# An 89-residue minibinder against a bacterial acyl-CoA dehydrogenase/oxidase domain

One arginine on the target lay between the two helices of the starting minibinder and touched both. The target was a bacterial acyl-CoA dehydrogenase/oxidase C-terminal domain-containing protein, and the site was largely helical. Every structure and binding effect described here was computed rather than measured.

Target sequence: MPRGVEGIEAIRDAALLLTAAEAAGGIAGALDVTLEYLNTRTAFGRKIGSFQALKHTCAEILIGLERARSHVYHAATRINDGEDAEAALRMAKVEACDSFAFAGDRAIQFHGGFGFTYECDAQLFLRRALWLQYWFGDGPHHRKRLAELLLPA

Starting binder sequence: KMSIIELLLSLLKVQNHPFLSSLIAEDAKEIEKKAKKAKKSKGKDKDKKKKKPKKIKKILKESKKRKEKALKIQQKYAEKEIIAVMKIL

A model of the two together, with the target as the first chain:
Amino acid sequence: MPRGVEGIEAIRDAALLLTAAEAAGGIAGALDVTLEYLNTRTAFGRKIGSFQALKHTCAEILIGLERARSHVYHAATRINDGEDAEAALRMAKVEACDSFAFAGDRAIQFHGGFGFTYECDAQLFLRRALWLQYWFGDGPHHRKRLAELLLPA
Amino acid sequence: KMSIIELLLSLLKVQNHPFLSSLIAEDAKEIEKKAKKAKKSKGKDKDKKKKKPKKIKKILKESKKRKEKALKIQQKYAEKEIIAVMKIL
């Protein structure tokens, strides 16, 4: 790592990477909770159409998880290779946190009409996602920095 | 550096712990508030039985268990992803 402001940049990089990694884990956890709930609802003989719509949404959550993982692992690889990782880290943080918020919101919706029939409080996934979205810079902040990196004044 | 990463991981763990306590406290206050509203309505309607604190305590205990399970799942998956990232570094 270069000298100068290296201490501040190292803290930023670690914070963005760890936040994005936690958010990716959060998506996986929200999906796990949602899939467990859907298996229970299938046992109650729900209509096939309703079940298919829920499967579609779970696939969207899974796509978001894999997208978040790709960003996180790419950013980590750039750090390991000694490359400039700032843009990759900011993209990973924004994408992972936004996907986590989506997963948490959908998990609540799947549990919301029957919140008393499950053993897990899905609300906590969304609340954590919203906290991570604002920790160490929010989406507009990172998007502004990304634009500045792409289009130097 | 490893010391900076270890410090940030410690801060994340500390924030998870106060976050859980805060959420449990908020939920407990909300449940108590709704239970008090229900008591006032039943008292106005002259219900012969007051709700016992045991029922409210059971609801709060079950709410706490659901929150603890959600946080365990979050922590399990977060740690898995963080470990995977650390292996790349």
């Amino acid at each position: 790592m270069p000298r100068g402001v290296e201490g501040i940049e190292a803290i930023r990089d670690a914070a963005l990477l760890l936040t994005a990694a936690e958010a990716a884990g959060g998506i996986a956890g929200a999906l796990d909770v949602t899939l467990e709930y859907l298996n229970t609802r299938t046992a109650f003989g729900r209509k096939i159409g309703s079940f298919q719509a829920l499967k579609h949404t779970c696939a969207e959550i899974l796509i978001g998880l894999e997208r978040a993982r790709s960003h996180v692992y790419h950013a980590a690889t750039r750090i390991n290779d000694g490359e400039d990782a700032e843009a990759a880290l900011r993209m990973a943080k924004v994408e992972a946190c936004d996907s986590f918020a989506f997963a948490g919101d959908r998990a609540i919706q799947f549990h919301g009409g029957f919140g008393f029939t499950y053993e897990c409080d899905a609300q906590l996934f969304l609340r954590r996602a919203l906290w991570l979205q604002y920790w160490f810079g929010d989406g507009p902040h990172h998007r502004k920095r990304l634009a500045e990196l792409l289009l130097p004044a | 550096k490893m010391s900076i990463i270890e410090l940030l991981l410690s801060l994340l763990k500390v924030q998870n712990h106060p976050f859980l306590s805060s959420l449990i406290a908020e939920d407990a206050k909300e449940i108590e508030k709704k239970a008090k509203k229900a008591k006032k309505s039943k008292g106005k309607d002259k219900d012969k039985k007051k709700k016992k604190p045991k029922k409210i305590k059971k609801i709060l205990k079950e709410s706490k268990k659901r929150k603890e399970k959600a946080l365990k799942i979050q922590q399990k998956y977060a740690e898995k992803e963080i470990i995977a990232v650390m292996k790349i570094l």

That arginine was Arg128. Each candidate was made from the working design, the best so far, and compared with it. Edits always refer to the binder.

## The contacts around target Leu124 and Arg128

The first candidate combined K67F, Q74K and A78H. Binder Lys67 had formed a salt bridge with target Asp121, Gln74 had hydrogen-bonded to the target's Leu124 backbone, and Ala78 had touched target Glu22. Predicted binding was greatly reduced. The binder shifted, and although His78 bonded to the target's Glu22 backbone, Phe67 found no steady partner and Lys74 only grazed the surface. Losing the salt bridge and placing a positive charge near target Arg128 may both have contributed.

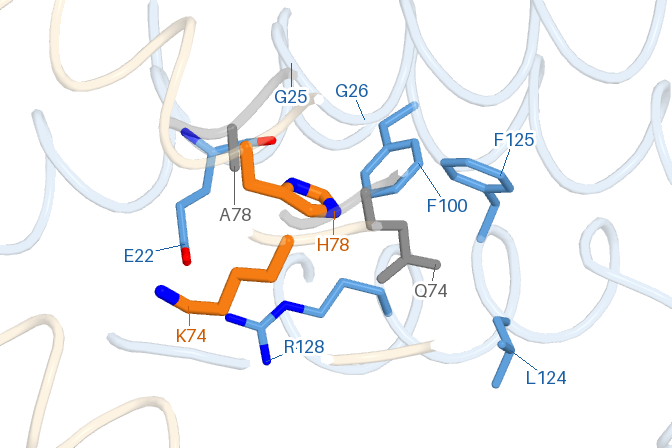
A78H and Q74K near target Glu22, Phe100 and Arg128, with old side chains in gray, new ones in orange and target residues in blue. Dashes in these pictures mark polar contacts in a single prediction; the text follows the consensus of the predictions, so the two can differ.

L8M, Q15N and L71F came next. Binder Leu8 had rested on target Ala14, Ala15 and Leu18, Gln15 on target Trp131, and Leu71 on target Leu124. The modelled interaction got stronger, and this became the working design. In a shifted pose, Met8 reached target Leu17, Asn15 hydrogen-bonded to target Trp131, and Phe71 extended to target Arg128. An aromatic ring suits an arginine's flat face, but no edit could be credited individually.

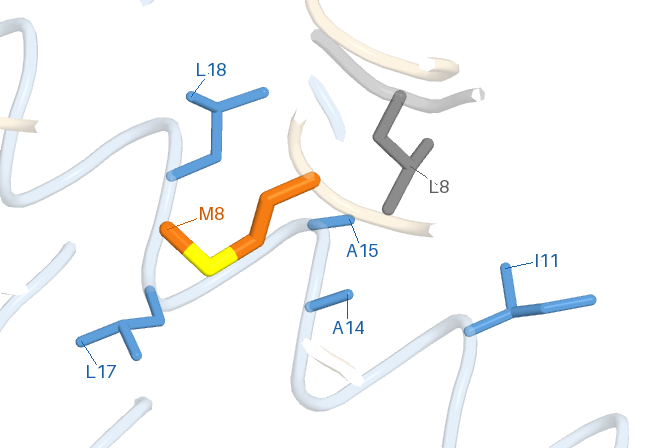
L8M beside target Ala14, Ala15, Leu17 and Leu18.

Another candidate carried Q74E, Q75R, Y77D and I88W. Binder Gln74 had touched target Phe125 and Arg128, Gln75 and Tyr77 had hydrogen-bonded to target Glu22 and Asp32 respectively, and Ile88 had lain on target Tyr73, Ala76 and Thr77. The set was computed to be highly unfavorable. Arg75 paired with target Glu22 and Trp88 gained hydrogen bonds, but repulsion probably outweighed these gains: Glu74, Arg75 and Asp77 sat near the target's like-charged Glu22, Arg128 and Asp32, respectively.

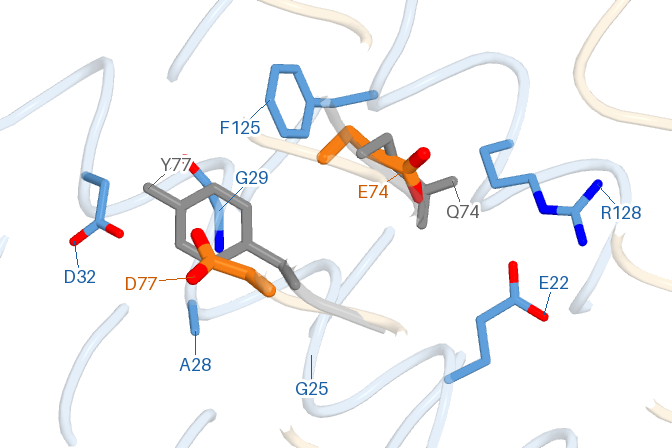
Y77D and Q74E near target Glu22, Asp32, Phe125 and Arg128.

K1Y, N16Q, K67V and Y77L were tested together. Binder Lys1 had paired with target Glu6, Asn16 had bonded to target Arg128, Lys67 had made only glancing contact, and Tyr77 had covered target Ala28 and Gly29 while bonding to Asp32. By the model, this candidate was far less likely to bind. The pose moved, and the polar links from positions 1, 16 and 77 disappeared. New nonpolar contacts from Tyr1 and Val67 apparently did not compensate.

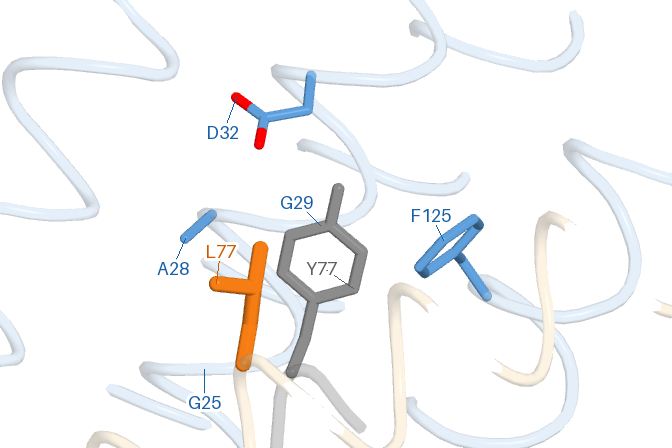
Y77L against target Gly25, Ala28, Gly29 and Asp32.

## Binder helix 1 and its neighbors

L12F, P18E and A25P all fell in helix 1. Binder Leu12 had touched target Leu18, Pro18 had touched target Trp131, and Ala25 had lacked a steady partner. Predicted binding was essentially unchanged, and the edits were not kept. Phe12 and Glu18 retained the old partners, with Phe12 also reaching target Glu22, while Pro25 made no lasting contact. This largely preserved interface may explain the tolerance.

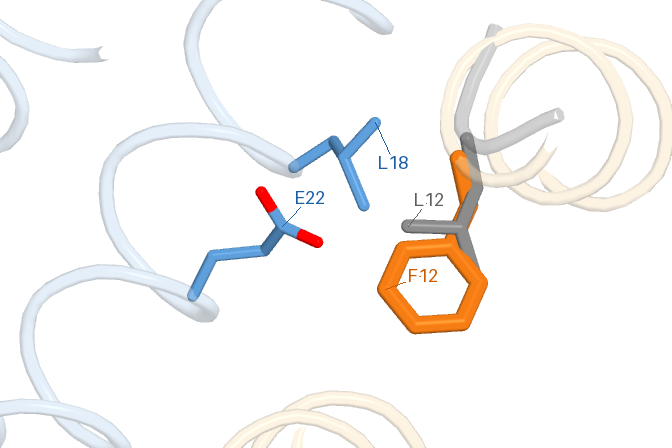
L12F beside target Leu18 and Glu22.

The next candidate contained L11I, N16H, F71M and I73S. Binder Leu11 had lain on target Ala14 and Ala15, Asn16 and Phe71 had both engaged target Arg128, and Ile73 had been without a stable contact. The edits were predicted to destabilize the complex. Ile11 switched to target Trp135, His16 bonded to target Glu22 instead, and Met71 merely brushed target Leu124. A looser hold on the arginine was one plausible cause.

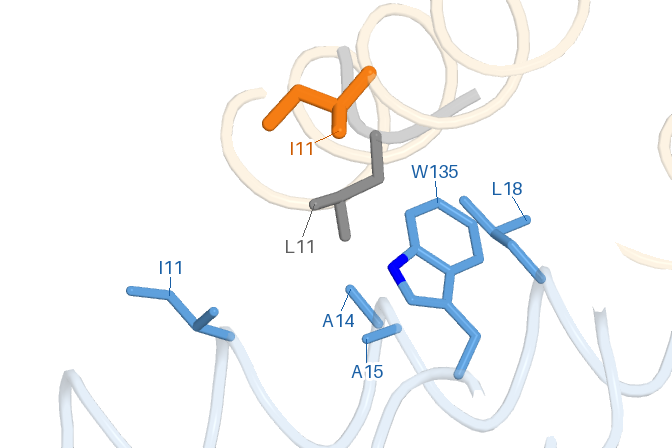
L11I among target Ala14, Ala15, Leu18 and Trp135.

L23I, R66A, E81P and I88K spanned both helices. Binder Leu23 had contacted target Leu124 and Arg127, Arg66 had grazed target Cys120, Glu81 had formed a salt bridge with target Arg69, and Ile88 had lain against target Tyr73. The modelled interaction got much weaker, and the binder could not be placed reliably. Proline lacks the backbone NH that a helix needs, so Pro81 may have distorted helix 2 as well as removing the charge.

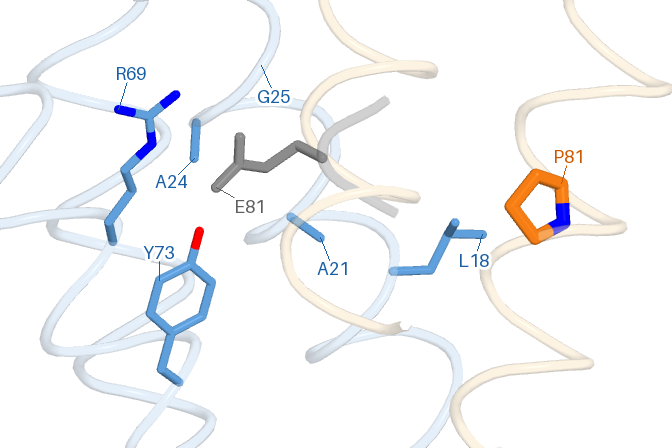
E81P near target Ala21, Arg69 and Tyr73, with the variant laid onto the earlier design's pose.

I4Y was joined by L23I, E26A and D27Y. Binder Ile4 had touched target Asp13, Ala14 and Ile79, while Leu23, Glu26 and Asp27 had gathered at target Arg127, the aspartate forming a salt bridge. This combination was computed to be unfavorable. Tyr4 stayed on the target, but Ile23, Ala26 and Tyr27 made no steady contact, suggesting that this end of helix 1 had lost its anchor.

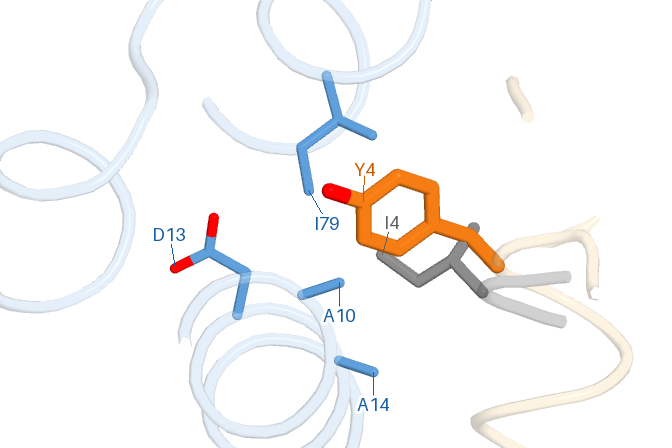
I4Y beside target Ala10, Asp13, Ala14 and Ile79.

L11F, N15G and L23V followed. Binder Leu11 had covered target Ala14 and Ala15, Asn15 had met target Trp131 and Trp135, and Leu23 had touched target Leu124 and Arg127. Predicted binding was sharply reduced, and no dependable binding arrangement emerged. Contacts therefore offered no explanation, although glycine and valine both form helices poorly.

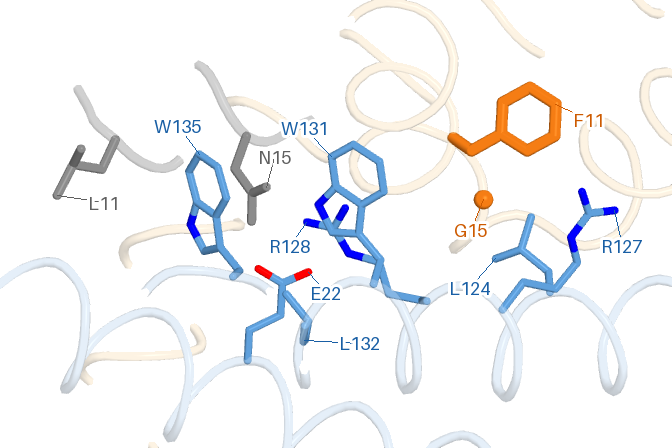
L11F and N15G near target Arg128, Trp131 and Trp135, with the variant laid onto the earlier design's pose.

## The surface around target Arg69 and Tyr73

A further candidate introduced N16Y, I73L and E81M. Binder Asn16 had bonded to target Arg128, Ile73 had had no regular partner, and Glu81 had made polar links to target Arg69 and Tyr73. The model rated it less likely to bind. Tyr16 and Met81 still lay against those residues, but without the hydrogen bonds or salt bridge, and Leu73 only skimmed target Val33. Packing alone seemed a poor substitute beside these arginines.

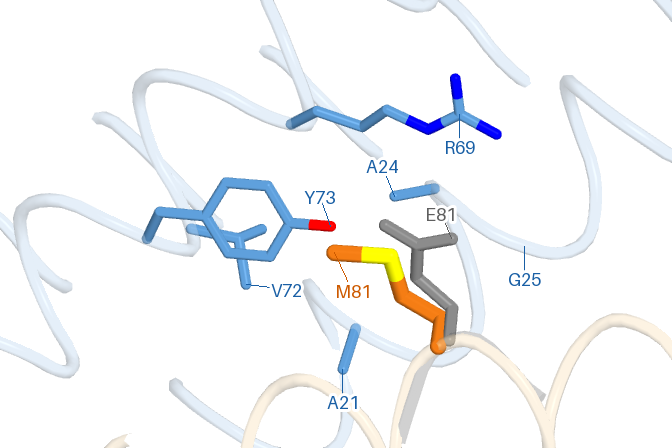
E81M among target Ala21, Arg69, Val72 and Tyr73.

I4L, E81L and I88T were then combined. Binder Ile4 had reached target Asp13, Ala14 and Ile79, Glu81 had paired with target Arg69, and Ile88 had spanned target Tyr73, Ala76 and Thr77. Together they were predicted to destabilize the complex severely. Leu4 lost the aspartate, Leu81 could not form the salt bridge, and Thr88 kept only the tyrosine. Helix 2 had probably lost both electrostatic and hydrophobic support.

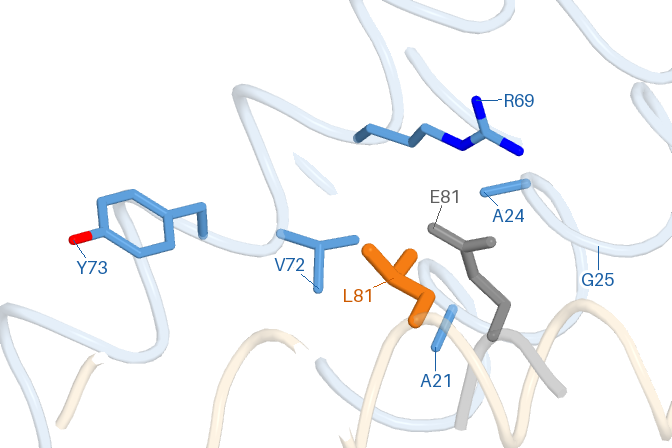
E81L near target Ala21, Arg69, Val72 and Tyr73.

M8Q, Q74D and I88Q were examined next. Binder Met8 had rested on target Ala14, Leu17 and Leu18, Gln74 on target Phe125 and Arg128, and Ile88 on the patch around target Tyr73. Predicted binding was reduced by a wide margin. The binder moved, and Asp74 paired with target Arg128 but also approached the target's negative Glu22. Gln8 and Gln88 kept little of the former packing, consistent with amides fitting these nonpolar patches poorly.

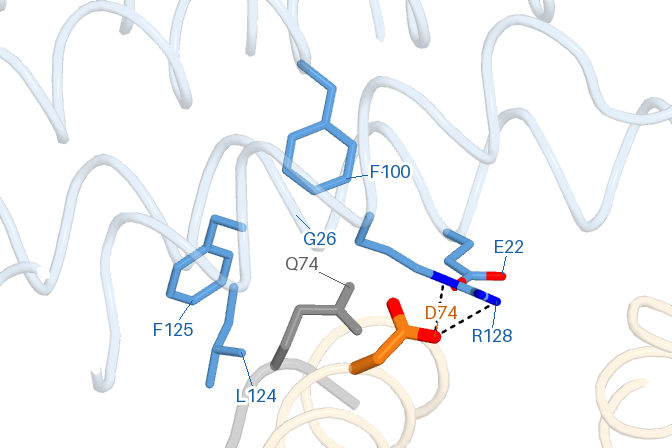
Q74D near target Glu22, Phe125 and Arg128.

Another set comprised L11V, F71L and I88P. Binder Leu11 had touched target Ala14 and Ala15, Phe71 had touched target Leu124 and Arg128, and Ile88 had covered the target's Tyr73 patch. The modelled interaction got far weaker. Val11 moved to target Leu18, Leu71 only grazed target Leu124, and Pro88 lost steady contact. The smaller side chains likely left the interface underfilled, and proline may have frayed the helix end.

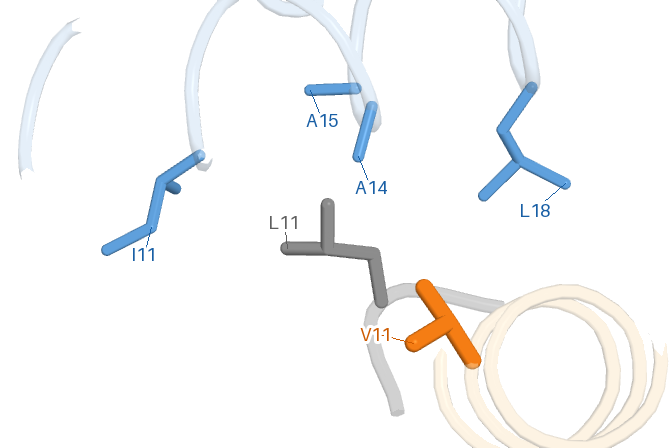
L11V near target Ala14, Ala15 and Leu18.

## The stretch from target Trp131 to Arg69

L7M, N15G and F19V altered helix 1. Binder Leu7 had lain on target Ala10, Ile11 and Ala14, Asn15 had bonded to target Trp131, and Phe19 had covered target Arg127, Arg128 and Trp131. This candidate was less likely to bind, by the model. In a shifted pose, Met7 lost steady contact, Gly15 just brushed target Arg128, and Val19 kept only target Arg127. Losing both of these holds on the tryptophan may have let the helix slide.

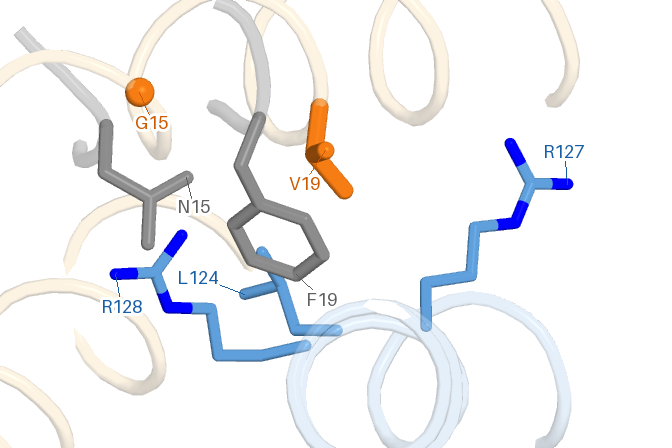
F19V and N15G near target Leu124, Arg127 and Arg128, with the old binder laid onto the new pose.

Y77M, E81T and L89Q lay toward the binder's C-terminus. Tyr77 had bonded to target Asp32, Glu81 to target Arg69 and Tyr73, and Leu89 had nestled against target Leu17, Ala76 and Ile79. The edits were computed to be strongly unfavorable. Met77 retained packing without the hydrogen bond, Thr81 touched only target Ala21, and Gln89 traded its packing for a bond to the target's Ala76 backbone. The losses probably accumulated.

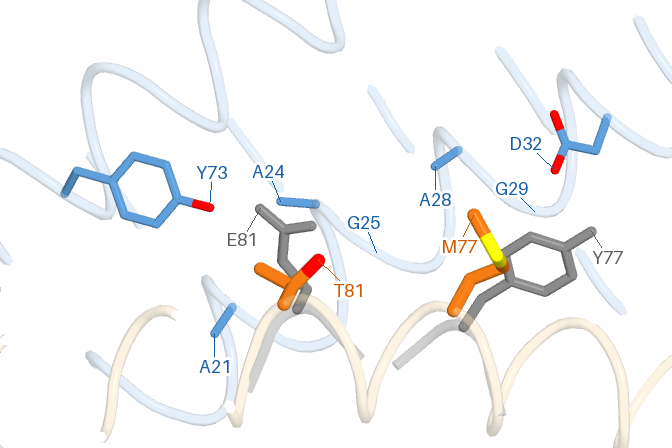
E81T and Y77M near target Ala21, Gly25, Asp32 and Tyr73.

L12F and P18E returned alongside Q74M and E81D. Binder Leu12 had touched target Leu18, Pro18 target Trp131, and Gln74 target Phe125 and Arg128, while Glu81 had paired with target Arg69. Predicted binding was improved, and this became the working design. Phe12 and Glu18 kept those partners, Met74 added target Leu124, and Asp81 preserved the salt bridge while losing the bond to target Tyr73. The earlier neutral result with L12F and P18E pointed toward Met74 or Asp81, though neither was isolated.

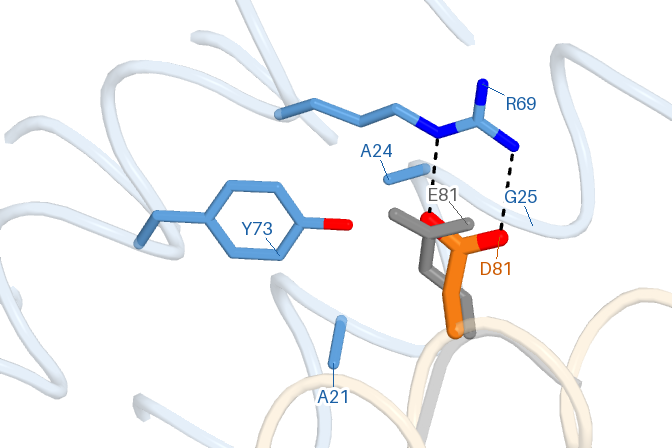
E81D beside target Ala24, Gly25, Arg69 and Tyr73.

## The whole interface

That candidate was the best overall, carrying L8M, L12F, Q15N, P18E, L71F, Q74M and E81D. Its predicted binding was greatly improved over the start, and its interface was modelled with confidence.

Final binder sequence: KMSIIELMLSLFKVNNHEFLSSLIAEDAKEIEKKAKKAKKSKGKDKDKKKKKPKKIKKILKESKKRKEKAFKIMQKYAEKDIIAVMKIL

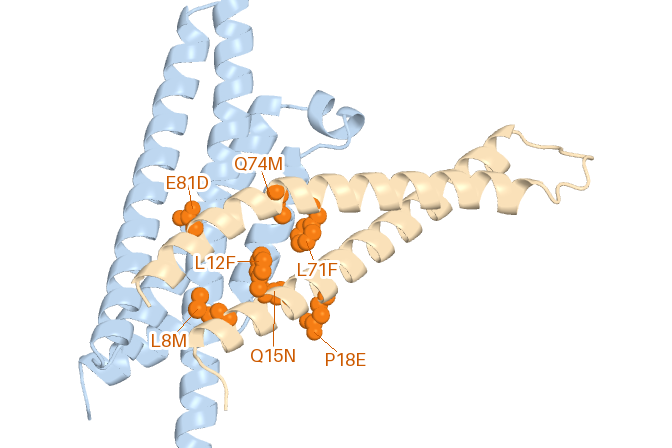
The final complex, with the target in pale blue, the binder in pale orange and side chains that differ from the start as orange spheres.

Because edits came in groups, preferences at single positions remained inferences. On helix 1, the predictions favored nonpolar Ile4, Leu7, Met8 and Leu11 over the target's alanine- and leucine-rich surface. They also favored Asn15 and Asn16 as hydrogen-bond partners for target Trp131 and Arg128, with Phe19, Leu23 and a nearby acidic side chain at target Arg127.

On helix 2, they favored aromatic Phe71 against target Arg128, uncharged Met74 beside target Leu124 and Phe125, Tyr77 bonding to target Asp32, and a carboxylate at position 81 for target Arg69. Aliphatic Ile88 and Leu89 suited the patch around target Ala76.

The predictions argued against a charge at binder position 74, which lay near both target Glu22 and Arg128, and against an acid facing target Asp32. Glycine at binder position 15, proline at 81 or 88, and beta-branched residues at 11 or 23 appeared only in candidates predicted to bind more weakly, as did every replacement of Tyr77 or Ile88.